Designing a minibinder against CheW

The target was the bacterial chemotaxis protein CheW: MATQYVVFSLNDQCYGVEIFKIKEVFSYRKITPLPHVKGFVKGIINLRGVILPVFDLREKFGLPSADYTPFHVIIVVEIAGRVMGVIADEISDVVEIQADDFQNTGNLPPGISREYLAGVGRKDDMMTILLDVDRLLSQEELEMVDAT

The starting binder was: MKEKIKEIVEEYEELRKKIKEETGYDVEEIKEEIEKLKEEKDKNKAMLEIFKLRYAFDRAIENAKDEEILENLKKINEKIYEKGLEIVEEARKQ

A model of the two together, with the target as the first chain:
Amino acid sequence: MATQYVVFSLNDQCYGVEIFKIKEVFSYRKITPLPHVKGFVKGIINLRGVILPVFDLREKFGLPSADYTPFHVIIVVEIAGRVMGVIADEISDVVEIQADDFQNTGNLPPGISREYLAGVGRKDDMMTILLDVDRLLSQEELEMVDAT
Amino acid sequence: MKEKIKEIVEEYEELRKKIKEETGYDVEEIKEEIEKLKEEKDKNKAMLEIFKLRYAFDRAIENAKDEEILENLKKINEKIYEKGLEIVEEARKQ
């Protein structure tokens, strides 16, 4: 059984999110900061009248920081029934990951918890870290989103 | 009258060129591109291509300094959204 993932990159590492979780993609734009919010929550944006929080996955995963430009992308995803944006370097393609291509691996970047994973996929010699977005935020983090 | 029409055509061609430089897409080909995507059998790939089109125009909108260019980019981006809704809805049914 195969599942289709949208592949995006962070710091030269490929990540995948199940395509049905993605609502929209748009260019990075200046984010309105919120007071008293942890660093990986960058703030909010207004998307055609809808206010949504924006998260920095580099911060969440402990990756090196970046200076964001409009060449970066904000991916709008549904996480645990909430719509929010995540910042990525670029989006590349839709890939189909076969069940037998899933691998158990200890090759994860240091800041990525195994609890975020749907798996690790490999296609055409490219390793893709498949994220389970419903597990990406802790209960405390979800409560922080709900309070904003 | 011929001089006025020539000026209008030249202004349109310059706008078309500028939009292509900023987005990578020829405005006259956008409708054709979407029609090809409606026929794409892999509806999830078609959905991603609609997202990529919207991203390219959104990025150009964020960078536009000319008000006429900006207005045209916004109109095109809205039409991509409207025409792409069917593709996105169809992909989500699968």

All structures here were modeled, so every binding effect is a prediction and not a measurement.

1. The binder with F51N and Y55Q was a weaker predicted hit than the baseline, our starting design. On the binder's third helix, F51 had rested against target residues I22 through V25. Y55 had covered target V25, F26, S27 and V73 and hydrogen-bonded to the F71 backbone. With both rings replaced by small amides, no reliable pose emerged, perhaps because too little buried surface remained.

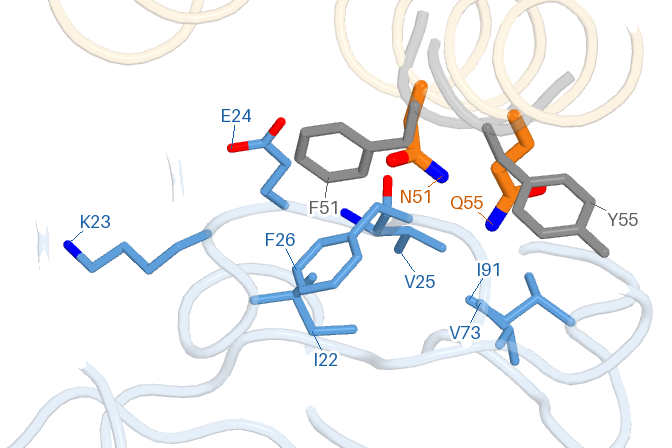
F51N and Y55Q are overlaid on the earlier pose near target I22 through F26, with old side chains gray, new ones orange and target residues blue. Throughout, dashed lines are the polar contacts of just the one model drawn; a bond that most other predictions lack is treated as absent in the text.

2. Here we examined K43I, F51R and R59K. Predicted binding was diminished, and the variant could not be placed with confidence. Binder K43 had made no lasting contact, while R59 had lain against target S27, P70 and F71. Putting a charge where F51 had packed was a plausible cause, though the edits were not separated.

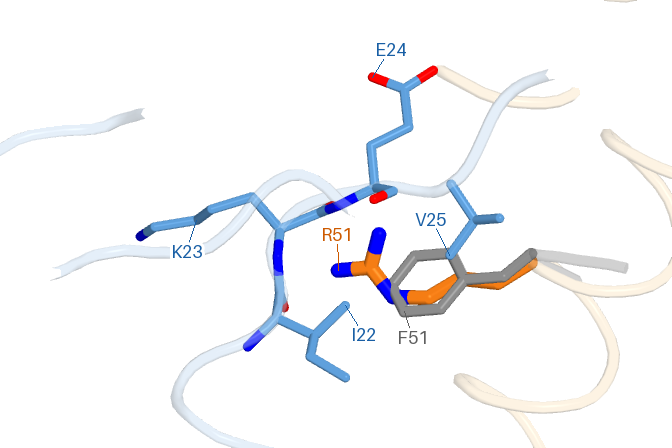
F51R is overlaid on the earlier pose beside target I22 through V25.

3. Modeled binding with F51V and E62Q worsened, again without a dependable pose. Valine kept binder position 51 hydrophobic but probably lacked the ring's reach. Glutamine removed the charge behind E62's salt bridge to target R29, so either edit could have contributed.

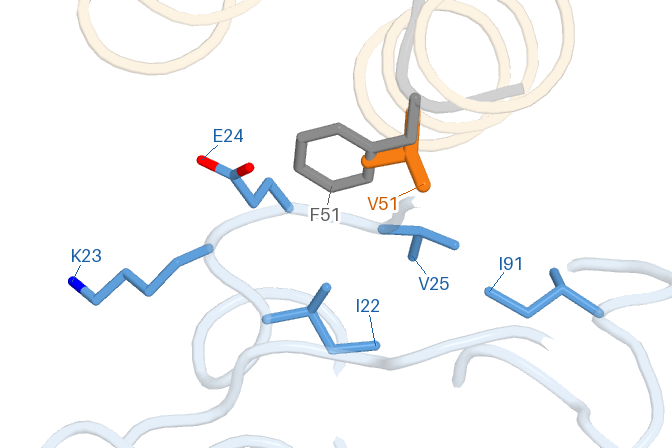
F51V is shown with target I22 through V25 and I91.

4. Against the target, the L48F and N63Q variant performed far better in prediction than the baseline. Binder L48 had touched target D93 and V94, and phenylalanine extended that contact to V6, I91 and S92. Farther along the helix, N63 had only grazed target P70, whereas the longer glutamine lay against P70 and F71. The wider coverage apparently outweighed losing F51's contact with target V25 and K52's hydrogen bond to the target S92 backbone. Both edits entered the baseline.

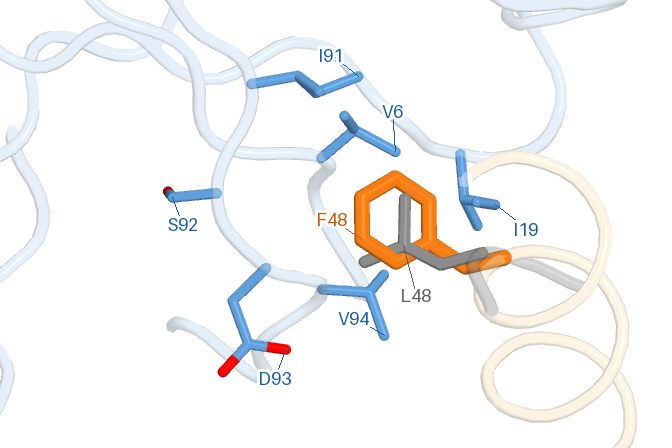
L48F is shown with target V6, I19 and I91 through V94.

5. Under N44D, E62K and R92K, computed affinity went down sharply, and the pose became uncertain. Binder N44 had hydrogen-bonded to target Q4 and touched I19. R92, on the fourth helix, had bonded to the target K23 backbone, and E62 had leaned on target R29. Lysine at 62 may have repelled that arginine, but all three edits disturbed existing contacts.

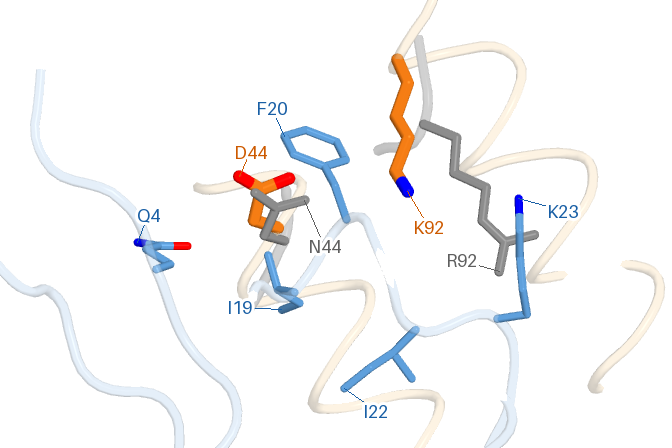
N44D and R92K are shown with target Q4, I19, F20, I22 and K23.

6. F51Q with Q63N was expected to weaken binding greatly. No trustworthy pose was found. The pair removed the binder's ring from target I22, K23 and E24 and shortened the side chain that had reached target P70 and F71, presumably loosening both places.

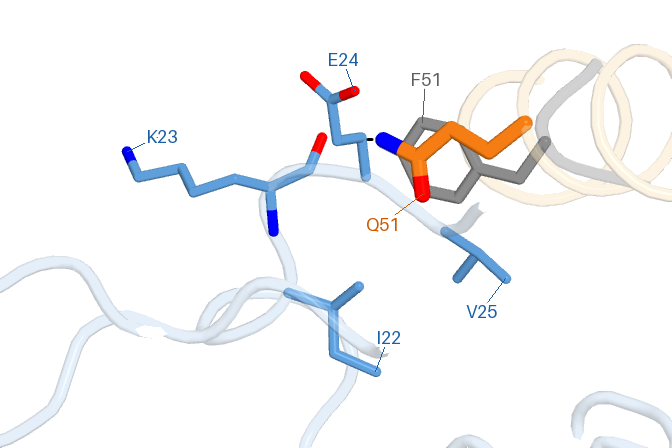
F51Q is shown beside target I22 through V25.

7. The binder with A64V and E68K was a weaker predicted hit than the baseline. Neither position, one in a loop and one on the fourth helix, made steady target contact before or after. Elsewhere, binder D58 lost its salt bridge to target R29 and its bond to the S27 backbone, and binder D42 neared the like-charged target E96. Any effect was probably indirect.

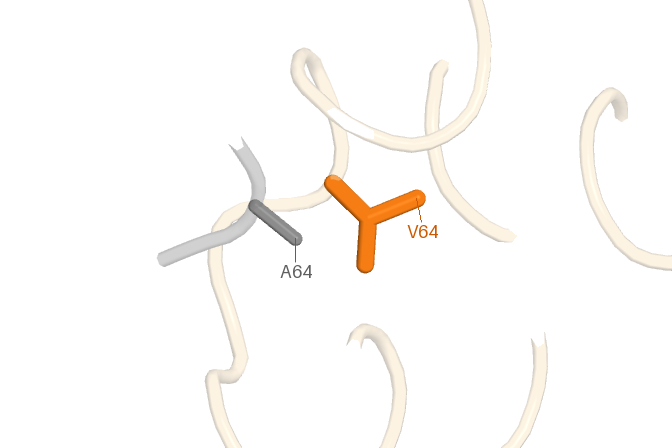
A64V is shown with the old binder overlaid on the new pose and no target residue near enough to draw.

8. Here we examined R54Q and I87V. Modeled binding was diminished. Glutamine removed a positive charge near target R48, but it only brushed target V25 and F26. Binder position 87 had no steady contact in either form. Meanwhile, binder D42, N44 and F48 lost contacts with target Q4, I19 and I91, respectively, which may have outweighed any relief from repulsion.

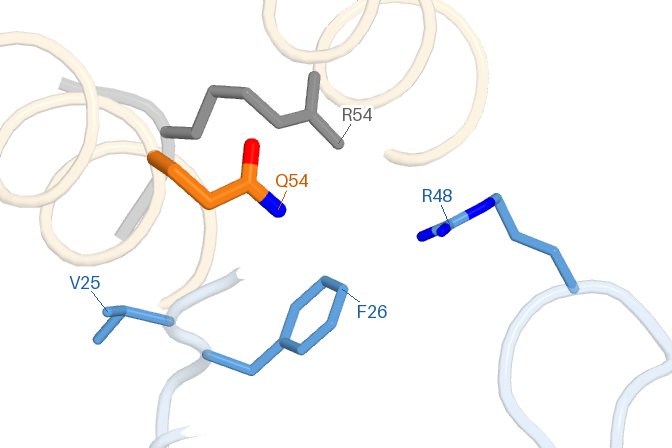
R54Q is shown with target V25, F26 and R48.

9. Predicted binding with N44H and E62Q improved. Histidine preserved the binder's hydrogen bond to target Q4 and its packing on I19. Q62 stayed against target R29 and added hydrogen bonds to S27 and the Y28 backbone, as an amide can, being both donor and acceptor. Binder F51 also regained target V25. Neither edit could be credited alone, and both joined the baseline.

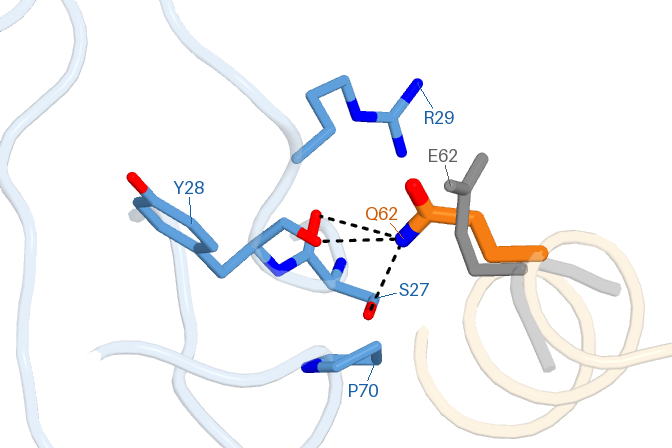
E62Q is shown with target S27, Y28, R29 and P70.

10. Against the target, the E33G and N72K variant performed worse in prediction than the baseline. These positions, on the binder's second and fourth helices, had no lasting target contacts in either design. Yet binder D42 and H44 lost their hydrogen bonds to target Q4, and H44 left I19. Glycine may have loosened its helix, but the contacts offered no direct explanation.

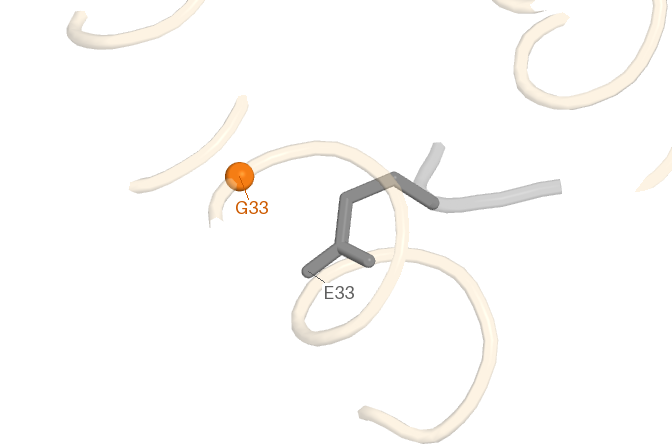
E33G is shown with the old binder overlaid on the new pose and no target residue within drawing range.

11. Under E49L, R54Q and Q62E, computed affinity went up. This time binder Q54 settled against target E24 and hydrogen-bonded to the V25 backbone, replacing the arginine that had sat near target R48. Position 49 made no steady contact before or after, and the restored E62 gave up the glutamine's contacts. Bonds to target Q4 disappeared, but binder M47, F51 and Y55 gained packing on target F20, I19 and F71, respectively. Given variant 8, any benefit of R54Q seemed to depend on its surroundings. All three edits were carried into the baseline.

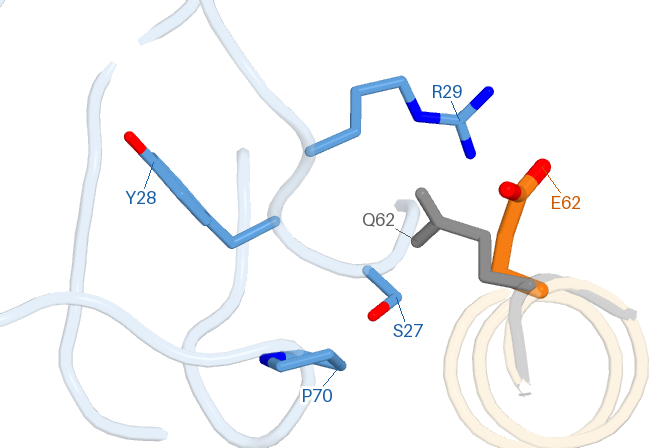
Q62E is shown with target S27, Y28, R29 and P70.

12. K43H with A91L was expected to weaken binding substantially. Both original binder residues had skimmed target F20. Histidine made no steady contact, while leucine packed against that ring. However, binder H44, E78 and L85 lost contact with target I19, R48 and K23, respectively. The bulkier leucine may have pushed the binder out of its earlier fit.

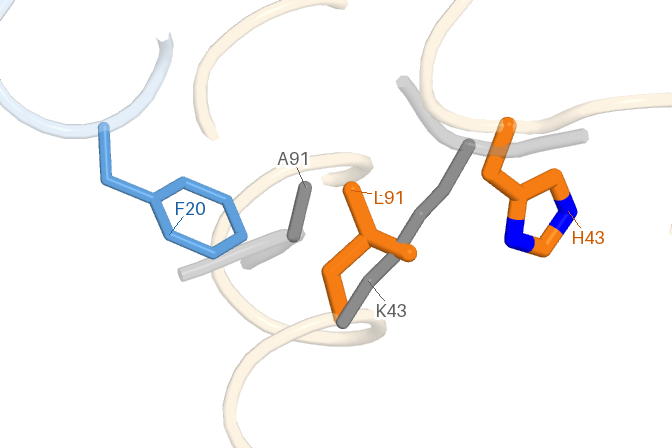
A91L and K43H are shown with target F20.

13. The binder with F51Y and R59H was a weaker predicted hit than the baseline. Tyrosine hydrogen-bonded to the target I22 backbone but lost the contact with I19. Histidine kept target S27 and F71 and added packing and a backbone hydrogen bond at P70. Elsewhere, binder Y55 and L85 stopped packing on target F71 and K23, and binder R92 lost its salt bridge to target E78. The new bonds apparently did not make up for this.

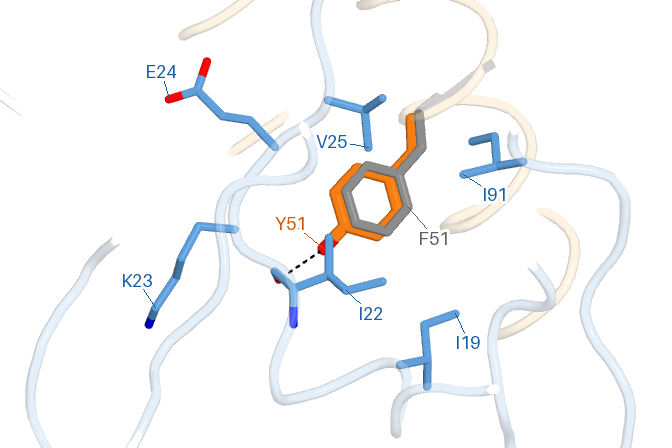
F51Y is shown with target I19, I22 through V25 and I91.

14. Here we examined F51Y and K52R. Predicted binding was greatly diminished. Binder K52 had hardly reached target I91, and arginine hydrogen-bonded to its backbone. Tyrosine again traded I19 packing for a bond to target I22, and the same Y55, L85 and R92 contacts vanished. That repetition suggested the added hydroxyl altered the fit, though the contacts did not explain the larger drop.

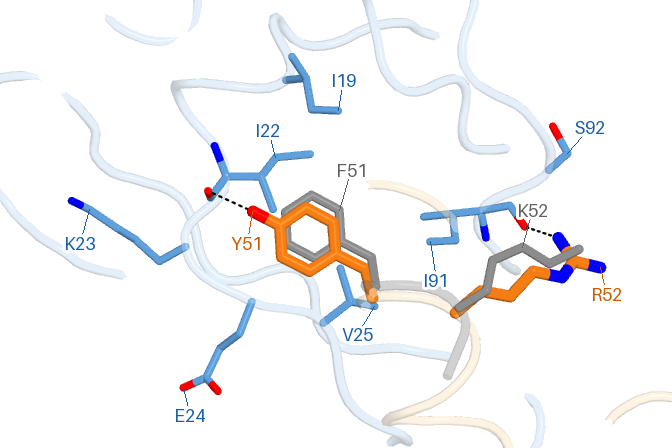
F51Y and K52R are shown with target I19, I22 through V25, I91 and S92.

15. Modeled binding with K43L and R92F worsened sharply. Binder R92 had packed on target F20, bonded to its backbone and paired with target E78, despite lying near the positive K23. Phenylalanine could supply neither polar interaction and made no steady contact. Leucine lost K43's faint touch on target F20, and binder Q54 and Y81 lost contacts with target E24, V25 and R48. Removing the arginine seemed the likelier cause.

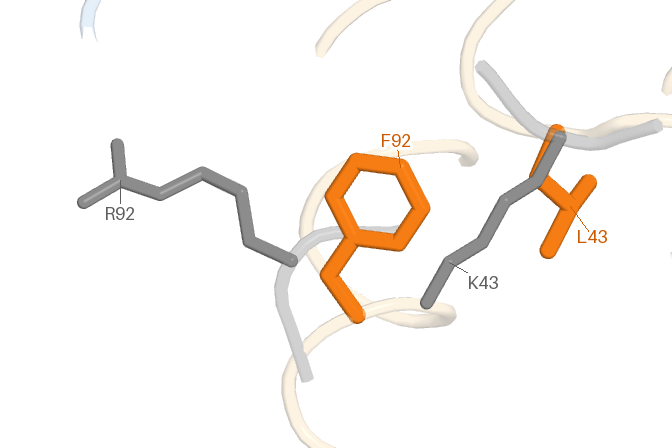
R92F and K43L are shown with the old binder overlaid on the new pose and no target residue close enough to draw.

The best design was variant 11, predicted to bind far better than the start, with a confidently modeled interface. It carried N44H, L48F, E49L, R54Q and N63Q, with position 62 back to glutamate.

Its sequence was: MKEKIKEIVEEYEELRKKIKEETGYDVEEIKEEIEKLKEEKDKHKAMFLIFKLQYAFDRAIEQAKDEEILENLKKINEKIYEKGLEIVEEARKQ

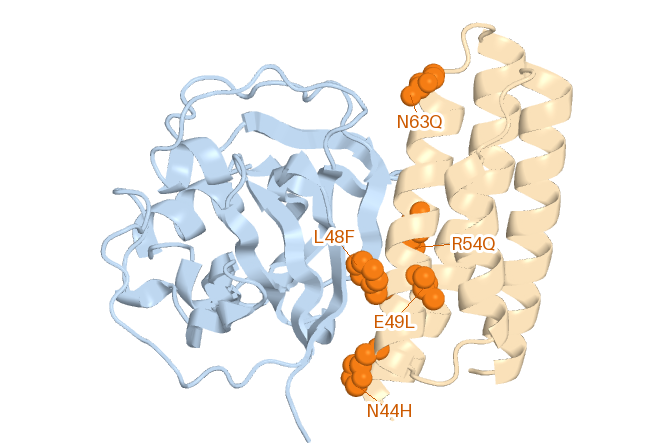
The final complex shows the target in pale blue, the binder in pale orange and side chains that differ from the start as orange spheres.

For CheW, the predictions favored a helix presenting large aromatic side chains. Binder F48 covered target V6 and I91 through V94, F51 covered I19 and I22 through V25, and Y55 met S27, F71 and V73. Binder H44 and M47 added packing on target I19 and F20, as R59 did on S27 and F71.

Around that core, they favored well-placed polar groups: a neutral amide at binder 54 for the target V25 backbone, aspartate at 58 for S27 and R29, and arginine at 92 for the F20 backbone and target E78. Binder Y81 and L85 supported the interface from the fourth helix, near target E24.

The predictions argued against replacing F51 or R92, enlarging A91, or adding hydrogen bonds at the expense of existing packing. Because edits always came in combination, these remained inferences about individual positions.